# Recognizing a response regulator receiver with a helical minibinder

The target, a response regulator receiver domain from Alphaproteobacteria, presents a surface of mixed chemistry. Phenylalanine and methionine side chains lie among glutamates, beside a proline-containing loop. A binder has to cover the nonpolar groups without leaving the neighboring charges cut off from water or polar partners.

Target sequence: MAQVAVVSAVLIVEDEVFTREMAKMLVEEWGYHAHSASDADEAFAVLRSQTPINVLFTDIYLKKQVLGGLDVAREAVRRWPDIRVLYTTGNAASETLREQFVPGAGFIPKPYSPDQLKAALDGLTVQ

Starting binder, 82 residues: QRRRDDDDPGDRGRWLRLFLMMIRVFRRVREQIKDMDEAVREELMDELLEEMEEYLRADTRDPEEYEAFLQLLQEYMRDENQ

Predicted starting complex, target first:
């Protein structure tokens, strides 16, 4: 439907409360529909629902599951092959870690500014 | 005269936007947890403040201004908790 292309939906996966709510608030201000999950299980529940998700924005590391964001992203692409993925982490993203990214994914290091996040999301959704 | 004249002359527009963003995030979190036990709410609010401090310090060009903003946030959060 052409109406779906007007507003992109973003699933934010972040276990820290400030970071999760900040991202949610920002993407809503920029005109996206925002959904959030505080861990991988919540993220899987959203991805397996009928809720349309166009972008996954996930922390790589989650408290309950080390590298849980990589697992969430793989599930997201498996269920919705056109989904766009943006990773974030406060740790260094080594070459070995980046090799585990889903193809075509973006990356933004923590801490990120609102302008950095907006540019990353707009770059993913304009394509 | 504007009250901001006493502040460090850094990027004042960016700092004000970040400060206001933090106030809005604080209010969103407080609303989400309002029905939880007081002890749990206090723990979550302490965690929120710590995360805000880390965010502000990571964006620092002037640590004294970040400390002043953090103190204002703490004061705001205490007033709202009454």
């Amino acid at each position: 439907m052409a109406q779906v292309a007007v507003v992109s939906a973003v699933l934010i996966v972040e276990d820290e409360v400030f970071t999760r709510e900040m991202a949610k608030m920002l993407v809503e201000e920029w005109g996206y529909h925002a959904h959030s999950a505080s861990d991988a299980d919540e993220a899987f529940a959203v991805l397996r629902s009928q809720t349309p998700i166009n972008v996954l924005f996930t922390d790589i590391y989650l408290k309950k599951q080390v590298l849980g964001g990589l697992d969430v992203a793989r599930e997201a692409v498996r269920r919705w092959p056109d989904i766009r993925v943006l990773y974030t982490t406060g740790n260094a993203a080594s070459e070995t870690l980046r090799e585990q990214f889903v193809p075509g994914a973006g990356f933004i290091p923590k801490p990120y500014s609102p302008d950095q996040l907006k540019a990353a999301l707009d770059g993913l959704t304009v394509q | 005269q504007r009250r901001r004249d006493d502040d460090d002359p850094g990027d004042r527009g960016r700092w004000l936007r970040l400060f206001l963003m933090m106030i809005r995030v604080f209010r969103r979190v407080r609303e989400q947890i309002k029905d939880m036990d007081e002890a749990v709410r206090e723990e979550l609010m302490d965690e929120l403040l710590e995360e805000m401090e880390e965010y502000l310090r990571a964006d620092t060009r002037d640590p004294e201004e970040y400390e002043a903003f953090l103190q204002l946030l703490q004061e705001y959060m205490r007033d709202e908790n009454q």

All structures and binding effects here are computed rather than measured, and they may be mistaken.

The binder's helix 1 lies along the target helix bearing E21, M22 and M25, while its helix 2 meets target F18 and the loop around P111. Each design is made from, and compared with, the best so far, called the reference. Initially this is the starting binder.

## 1. R24→L

R24→L, in helix 1, ranks far worse. The arginine packs against target M25 and forms a salt bridge with target E29. Leucine offers a nonpolar surface but no charge, and no reliable pose emerges, suggesting that the ion pair helps locate the helix.

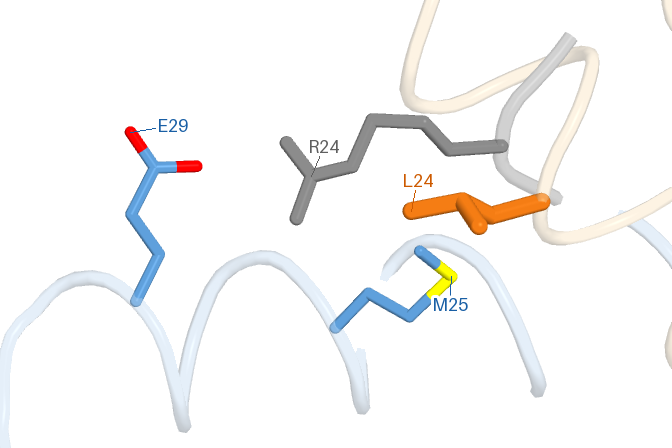
Binder R24→L beside target M25 and E29, with the old side chain gray, the new one orange and target residues blue. Here and below, any dashes link polar atoms that lie close in one sampled model; the text counts only contacts that most of the models share.

## 2. Y55→F

In helix 2, Y55→F is computed to be strongly unfavorable. Tyrosine rests on target F18 and M22 and hydrogen-bonds to the backbone of target Y112. Phenylalanine lacks the hydroxyl, and the binder's placement becomes uncertain. That bond may help anchor this version of the binder.

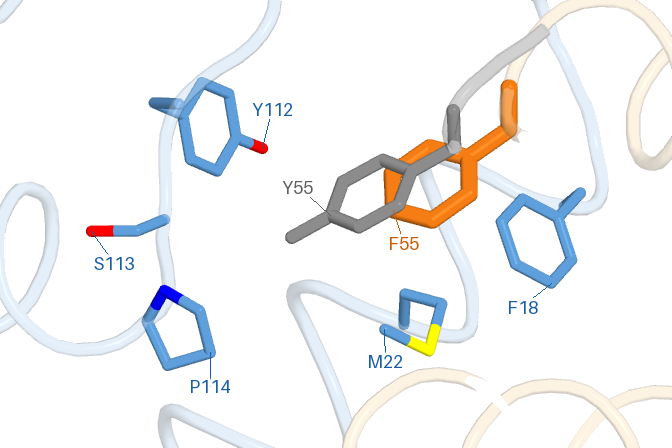
Binder Y55→F near target F18, M22 and Y112.

## 3. M21→L and Y55→F

Combining M21→L with Y55→F ranks worse, though less severely than Y55→F alone. In helix 1, L21 keeps target M22 and exchanges M25 for L26. F55 retains target F18 and M22 and adds P111, but loses the backbone bond. A pose is therefore possible without the hydroxyl, and leucine appears to offset part of its loss.

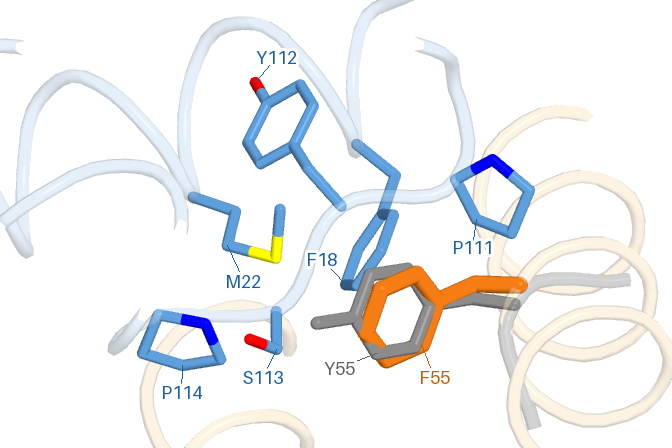
Binder Y55→F, in the double substitution, with target F18, M22, P111 and Y112.

## 4. Y55→L

Y55→L is predicted to be very harmful. It removes both the ring that covers target F18 and M22 and the hydroxyl that reaches the loop, and the model finds no dependable pose. Hydrophobicity alone seems insufficient here.

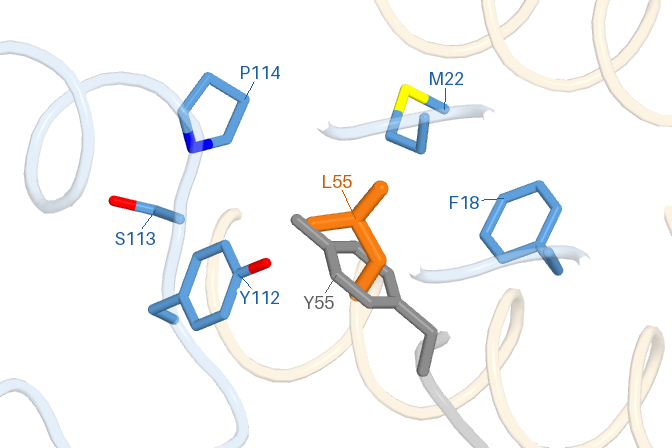
Binder Y55→L near target F18, M22 and Y112.

## 5. L44→I

The design with L44→I ranks better and becomes the reference. Neither side chain makes a persistent contact with the target in this comparison, so contacts do not explain the gain. Moving the branch point might subtly alter how helix 2 packs.

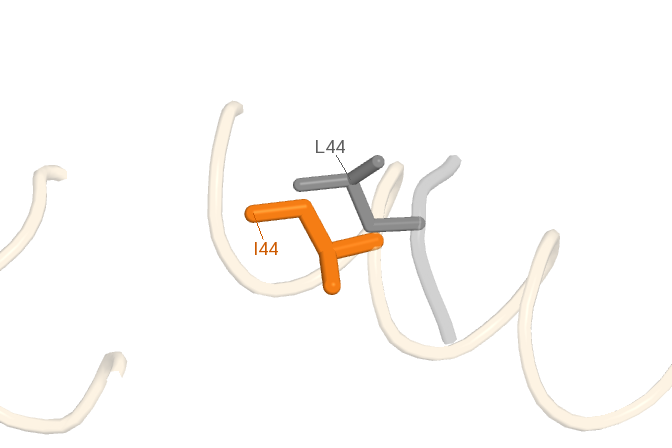
Binder L44→I, with no target residue close enough to be drawn.

## 6. R28→W

R28→W, in helix 1, is computed to be highly unfavorable. Arginine forms salt bridges with target E21 and E28 and lies against M25, whereas tryptophan only packs against E21. The pose shifts: binder V25 loses target M22, and binder V29 loses V17 and E21. New contacts, from binder M21 to target L26 and binder Y55 to target T19, apparently cannot replace the ion pairs and lost packing.

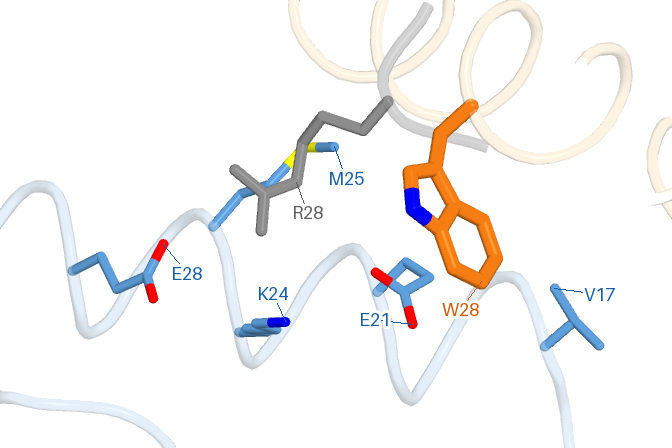
Binder R28→W among target V17, E21, M25 and E28.

## 7. R28→W and E51→Q

With R28→W and E51→Q together, the design ranks far worse. W28 loses both salt bridges and merely grazes target V17. In helix 2, Q51 removes a negative charge near target E16 but keeps only the packing on F18, without the glutamate's backbone hydrogen bonds. Binder Q32 also loses its bond to target E21. Since R28→W is damaging alone, this says little about glutamine.

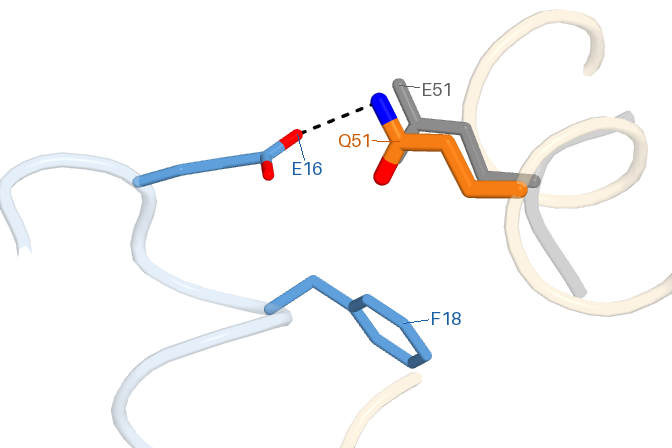
Binder E51→Q near target E16 and F18, with the old binder laid onto the new pose.

## 8. E47→D and E54→T

The helix 2 pair E47→D and E54→T is predicted to be harmful. The shorter D47 gives up packing on target V17 and a salt bridge with target K63. T54 removes a like charge near target E16 but makes no lasting contact. Lost reach or the lower helix propensity of both replacements could be responsible; their effects are not separated.

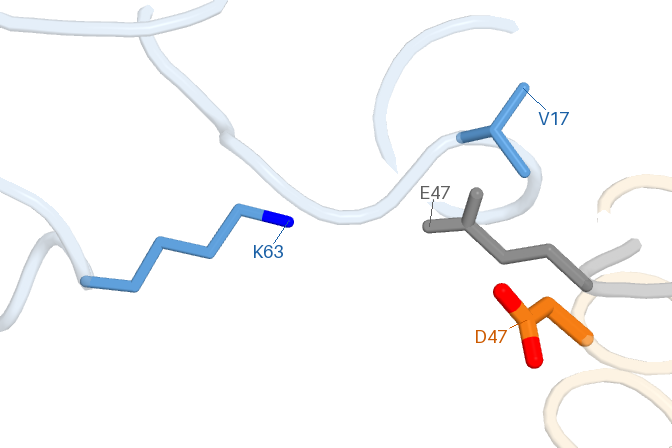
Binder E47→D with target V17 and K63.

## 9. R28→N and Q32→N

Introducing R28→N and Q32→N in helix 1 ranks much worse. Both asparagines only brush target E21, in place of two salt bridges from R28 and a hydrogen bond from Q32. Short, neutral amides seem a poor match for these carboxylates, although neither substitution is tested alone.

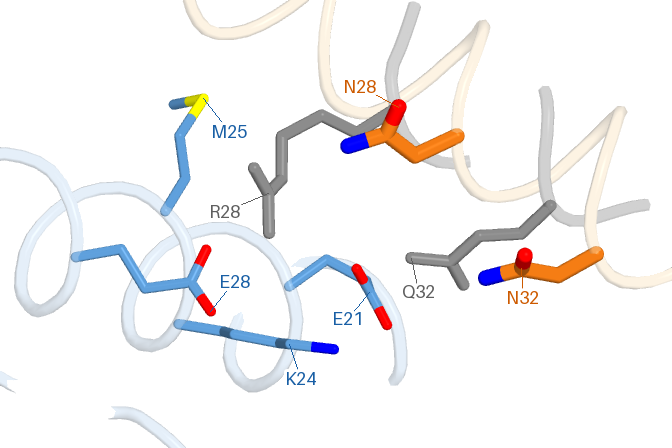
Binder R28→N and Q32→N facing target E21, M25 and E28.

## 10. V25→W

V25→W is computed to be strongly unfavorable. This helix 1 valine sits centrally, against target F18, E21, M22 and M25. Tryptophan yields no credible pose, probably because its ring is too large for so enclosed a position.

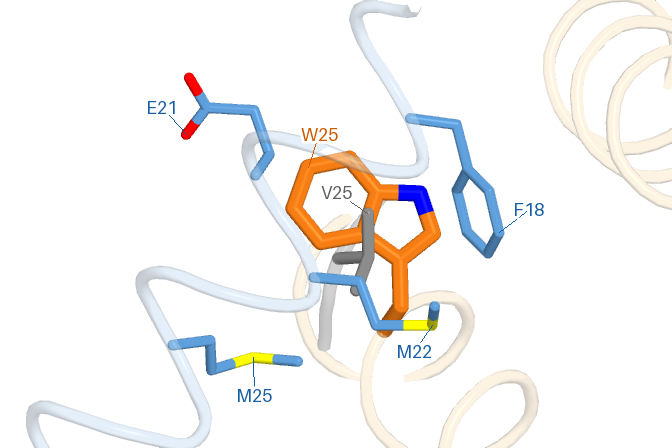
Binder V25→W amid target F18, E21, M22 and M25.

## 11. R28→V

For R28→V, the predicted harm is large. Valine cannot form the salt bridges to target E21 and E28, and the complex has no well-defined pose. Together with tryptophan and asparagine, it suggests that this position needs a long, positively charged side chain.

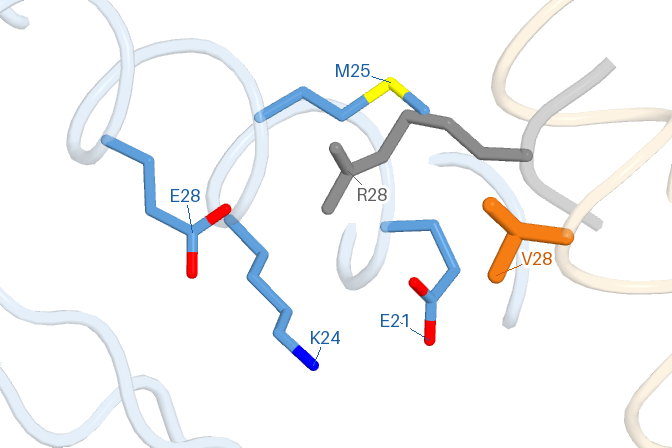
Binder R28→V near target E21, M25 and E28.

## 12. D59→H

D59→H ranks better, and this design, which retains I44, is the new reference. The aspartate in helix 2 has no stable target contact, while histidine packs against target P111. A flat ring suits proline's nonpolar surface and plausibly extends the interface along the loop.

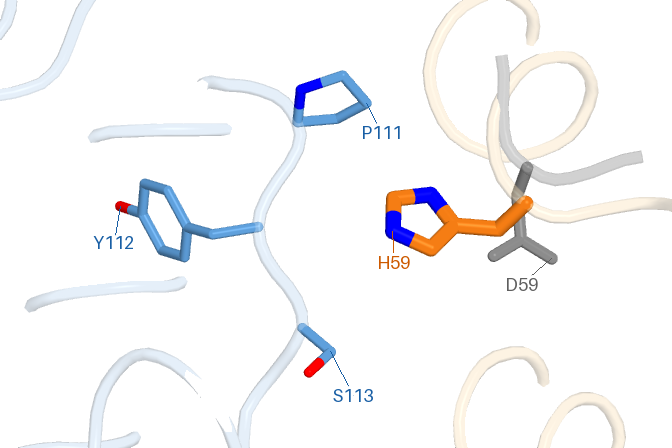
Binder D59→H beside target P111, Y112 and S113.

## 13. R28→M and Y55→W

Together, R28→M and Y55→W rank far worse. Methionine is long but lacks the charge that pairs with target E21 and E28. Tryptophan puts a bulkier ring where tyrosine meets target F18, M22, P111 and the Y112 backbone. No trustworthy pose results, and either change could contribute.

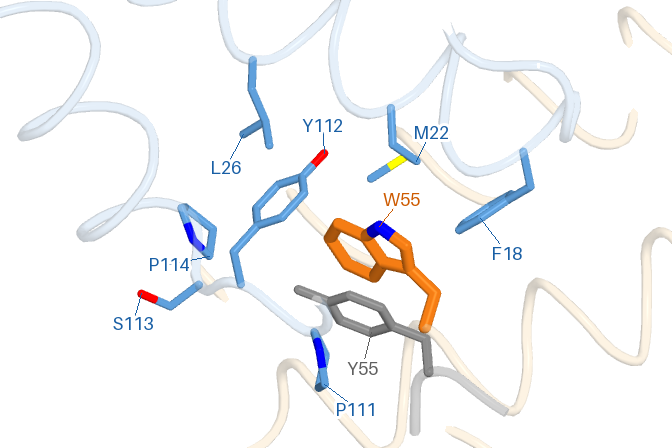
Binder Y55→W near target F18, M22, P111 and Y112.

## 14. V29→I and E51→Q

V29→I with E51→Q is computed to be favorable, and both join I44 and H59 in the reference. In helix 1, I29 meets target V17 and E21 as valine does, with one more carbon. Q51 keeps its packing on target E16 and F18 and its bonds to the V17 and F18 backbone, while shedding the like charge beside E16. Its bond to target T19 disappears, as does binder L48's contact with V17. Fuller packing, reduced repulsion or both may explain the gain.

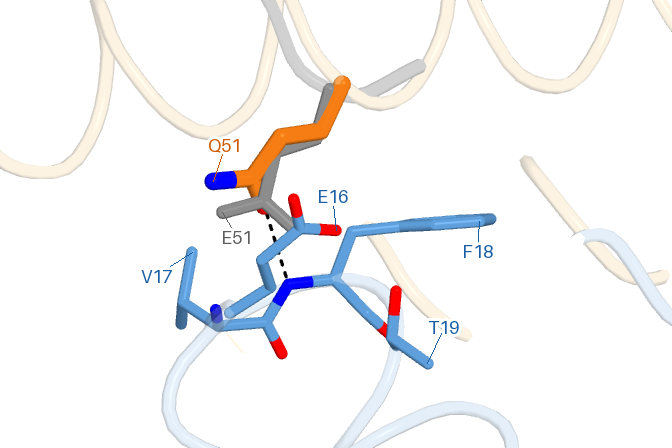
Binder E51→Q with target E16, V17, F18 and T19.

## 15. L48→A and Y55→F

The combination of L48→A and Y55→F is predicted to be harmless, ranking about level, and is not kept. In helix 2, A48 makes only glancing contact with target V17 and F18, where leucine packs on F18. F55 keeps target F18 and M22 without the backbone bond, and binder M21 gains target L26. The contacts do not explain this tolerance, but the hydroxyl's value evidently depends on the surrounding sequence.

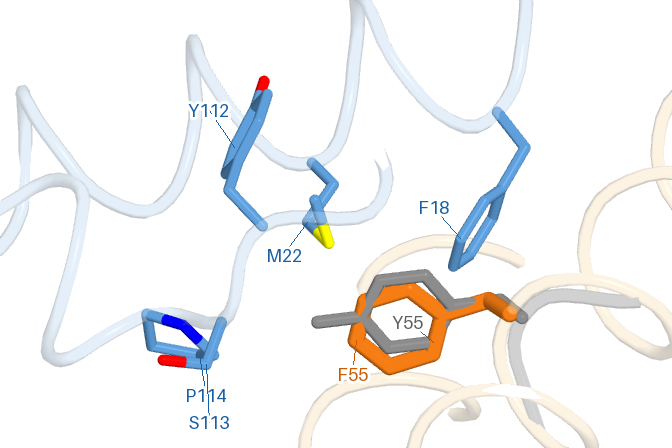
Binder Y55→F near target F18, M22 and Y112.

## 16. M21→L

Alone, M21→L ranks about the same, so the reference keeps methionine. Leucine preserves packing on target M22 and M25 and adds L26 and P114. Either side chain seems to suit this nonpolar patch, and touching more residues does not guarantee a better design.

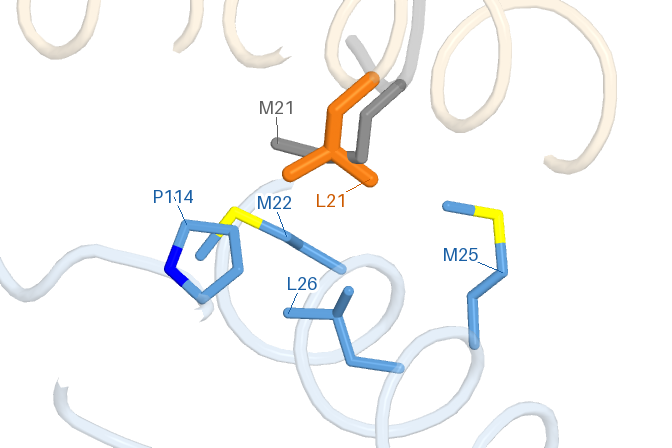
Binder M21→L among target M22, M25, L26 and P114.

## 17. L18→A and M21→W

L18→A with M21→W, both in helix 1, is computed to be very unfavorable. A18 loses target P114, and W21 trades target M22 for L26 while keeping M25. Binder Y55 also loses its bond to target Y112, and binder H59 its contact with P111. The pair appears to loosen the hold on the loop, though neither substitution can be singled out.

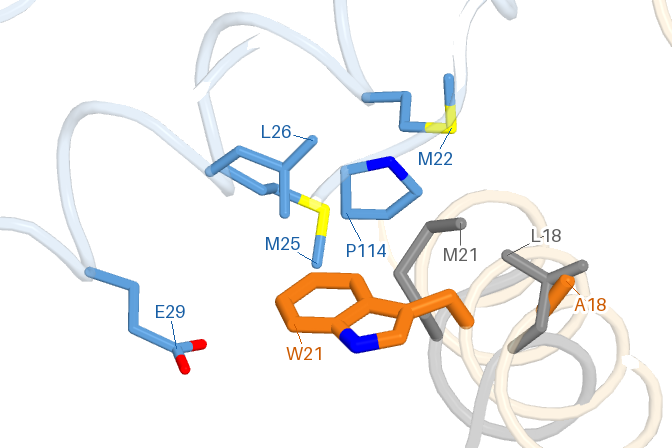
Binder L18→A and M21→W near target M22, M25, L26 and P114.

## What this target asks of a binder

The best design is design 14, which carries V29→I, L44→I, E51→Q and D59→H and ranks far better than the start. In its confidently predicted interface, I44 now touches target V17, and H59 touches target S113 as well as P111.

Final sequence: QRRRDDDDPGDRGRWLRLFLMMIRVFRRIREQIKDMDEAVREEIMDELLEQMEEYLRAHTRDPEEYEAFLQLLQEYMRDENQ

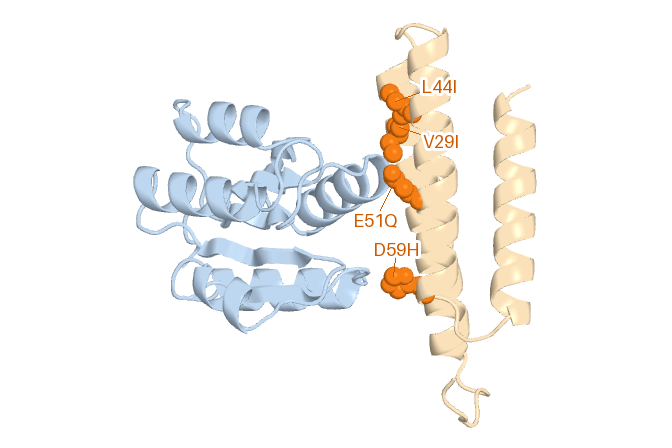
The final complex, with the target pale blue, the binder pale orange and side chains that differ from the start as orange spheres.

The predictions favor a closely fitted nonpolar center. Binder M22, V25, L48, M52 and Y55 surround target F18, with position 25 best kept compact. Methionine or leucine serves at binder 21, and isoleucine is favored at 44. Tyrosine is the safest choice at 55, since phenylalanine is tolerated in only one setting.

At the acidic edge, the models prefer long, positively charged side chains: binder R24 for target E29, and binder R28 for target E21 and E28, supported by binder Q32. Binder I29 and a neutral Q51 are favored as a pair near target V17 and E16. Along the loop, the preferred design places binder H59 against target P111 and retains binder L18 against P114.

The computed results argue against removing either arginine's charge, shortening the polar side chains that reach the target, or crowding the interface with tryptophan. Every design with a new tryptophan, at binder 21, 25, 28 or 55, ranks far worse, although only 25 and 28 are tested alone.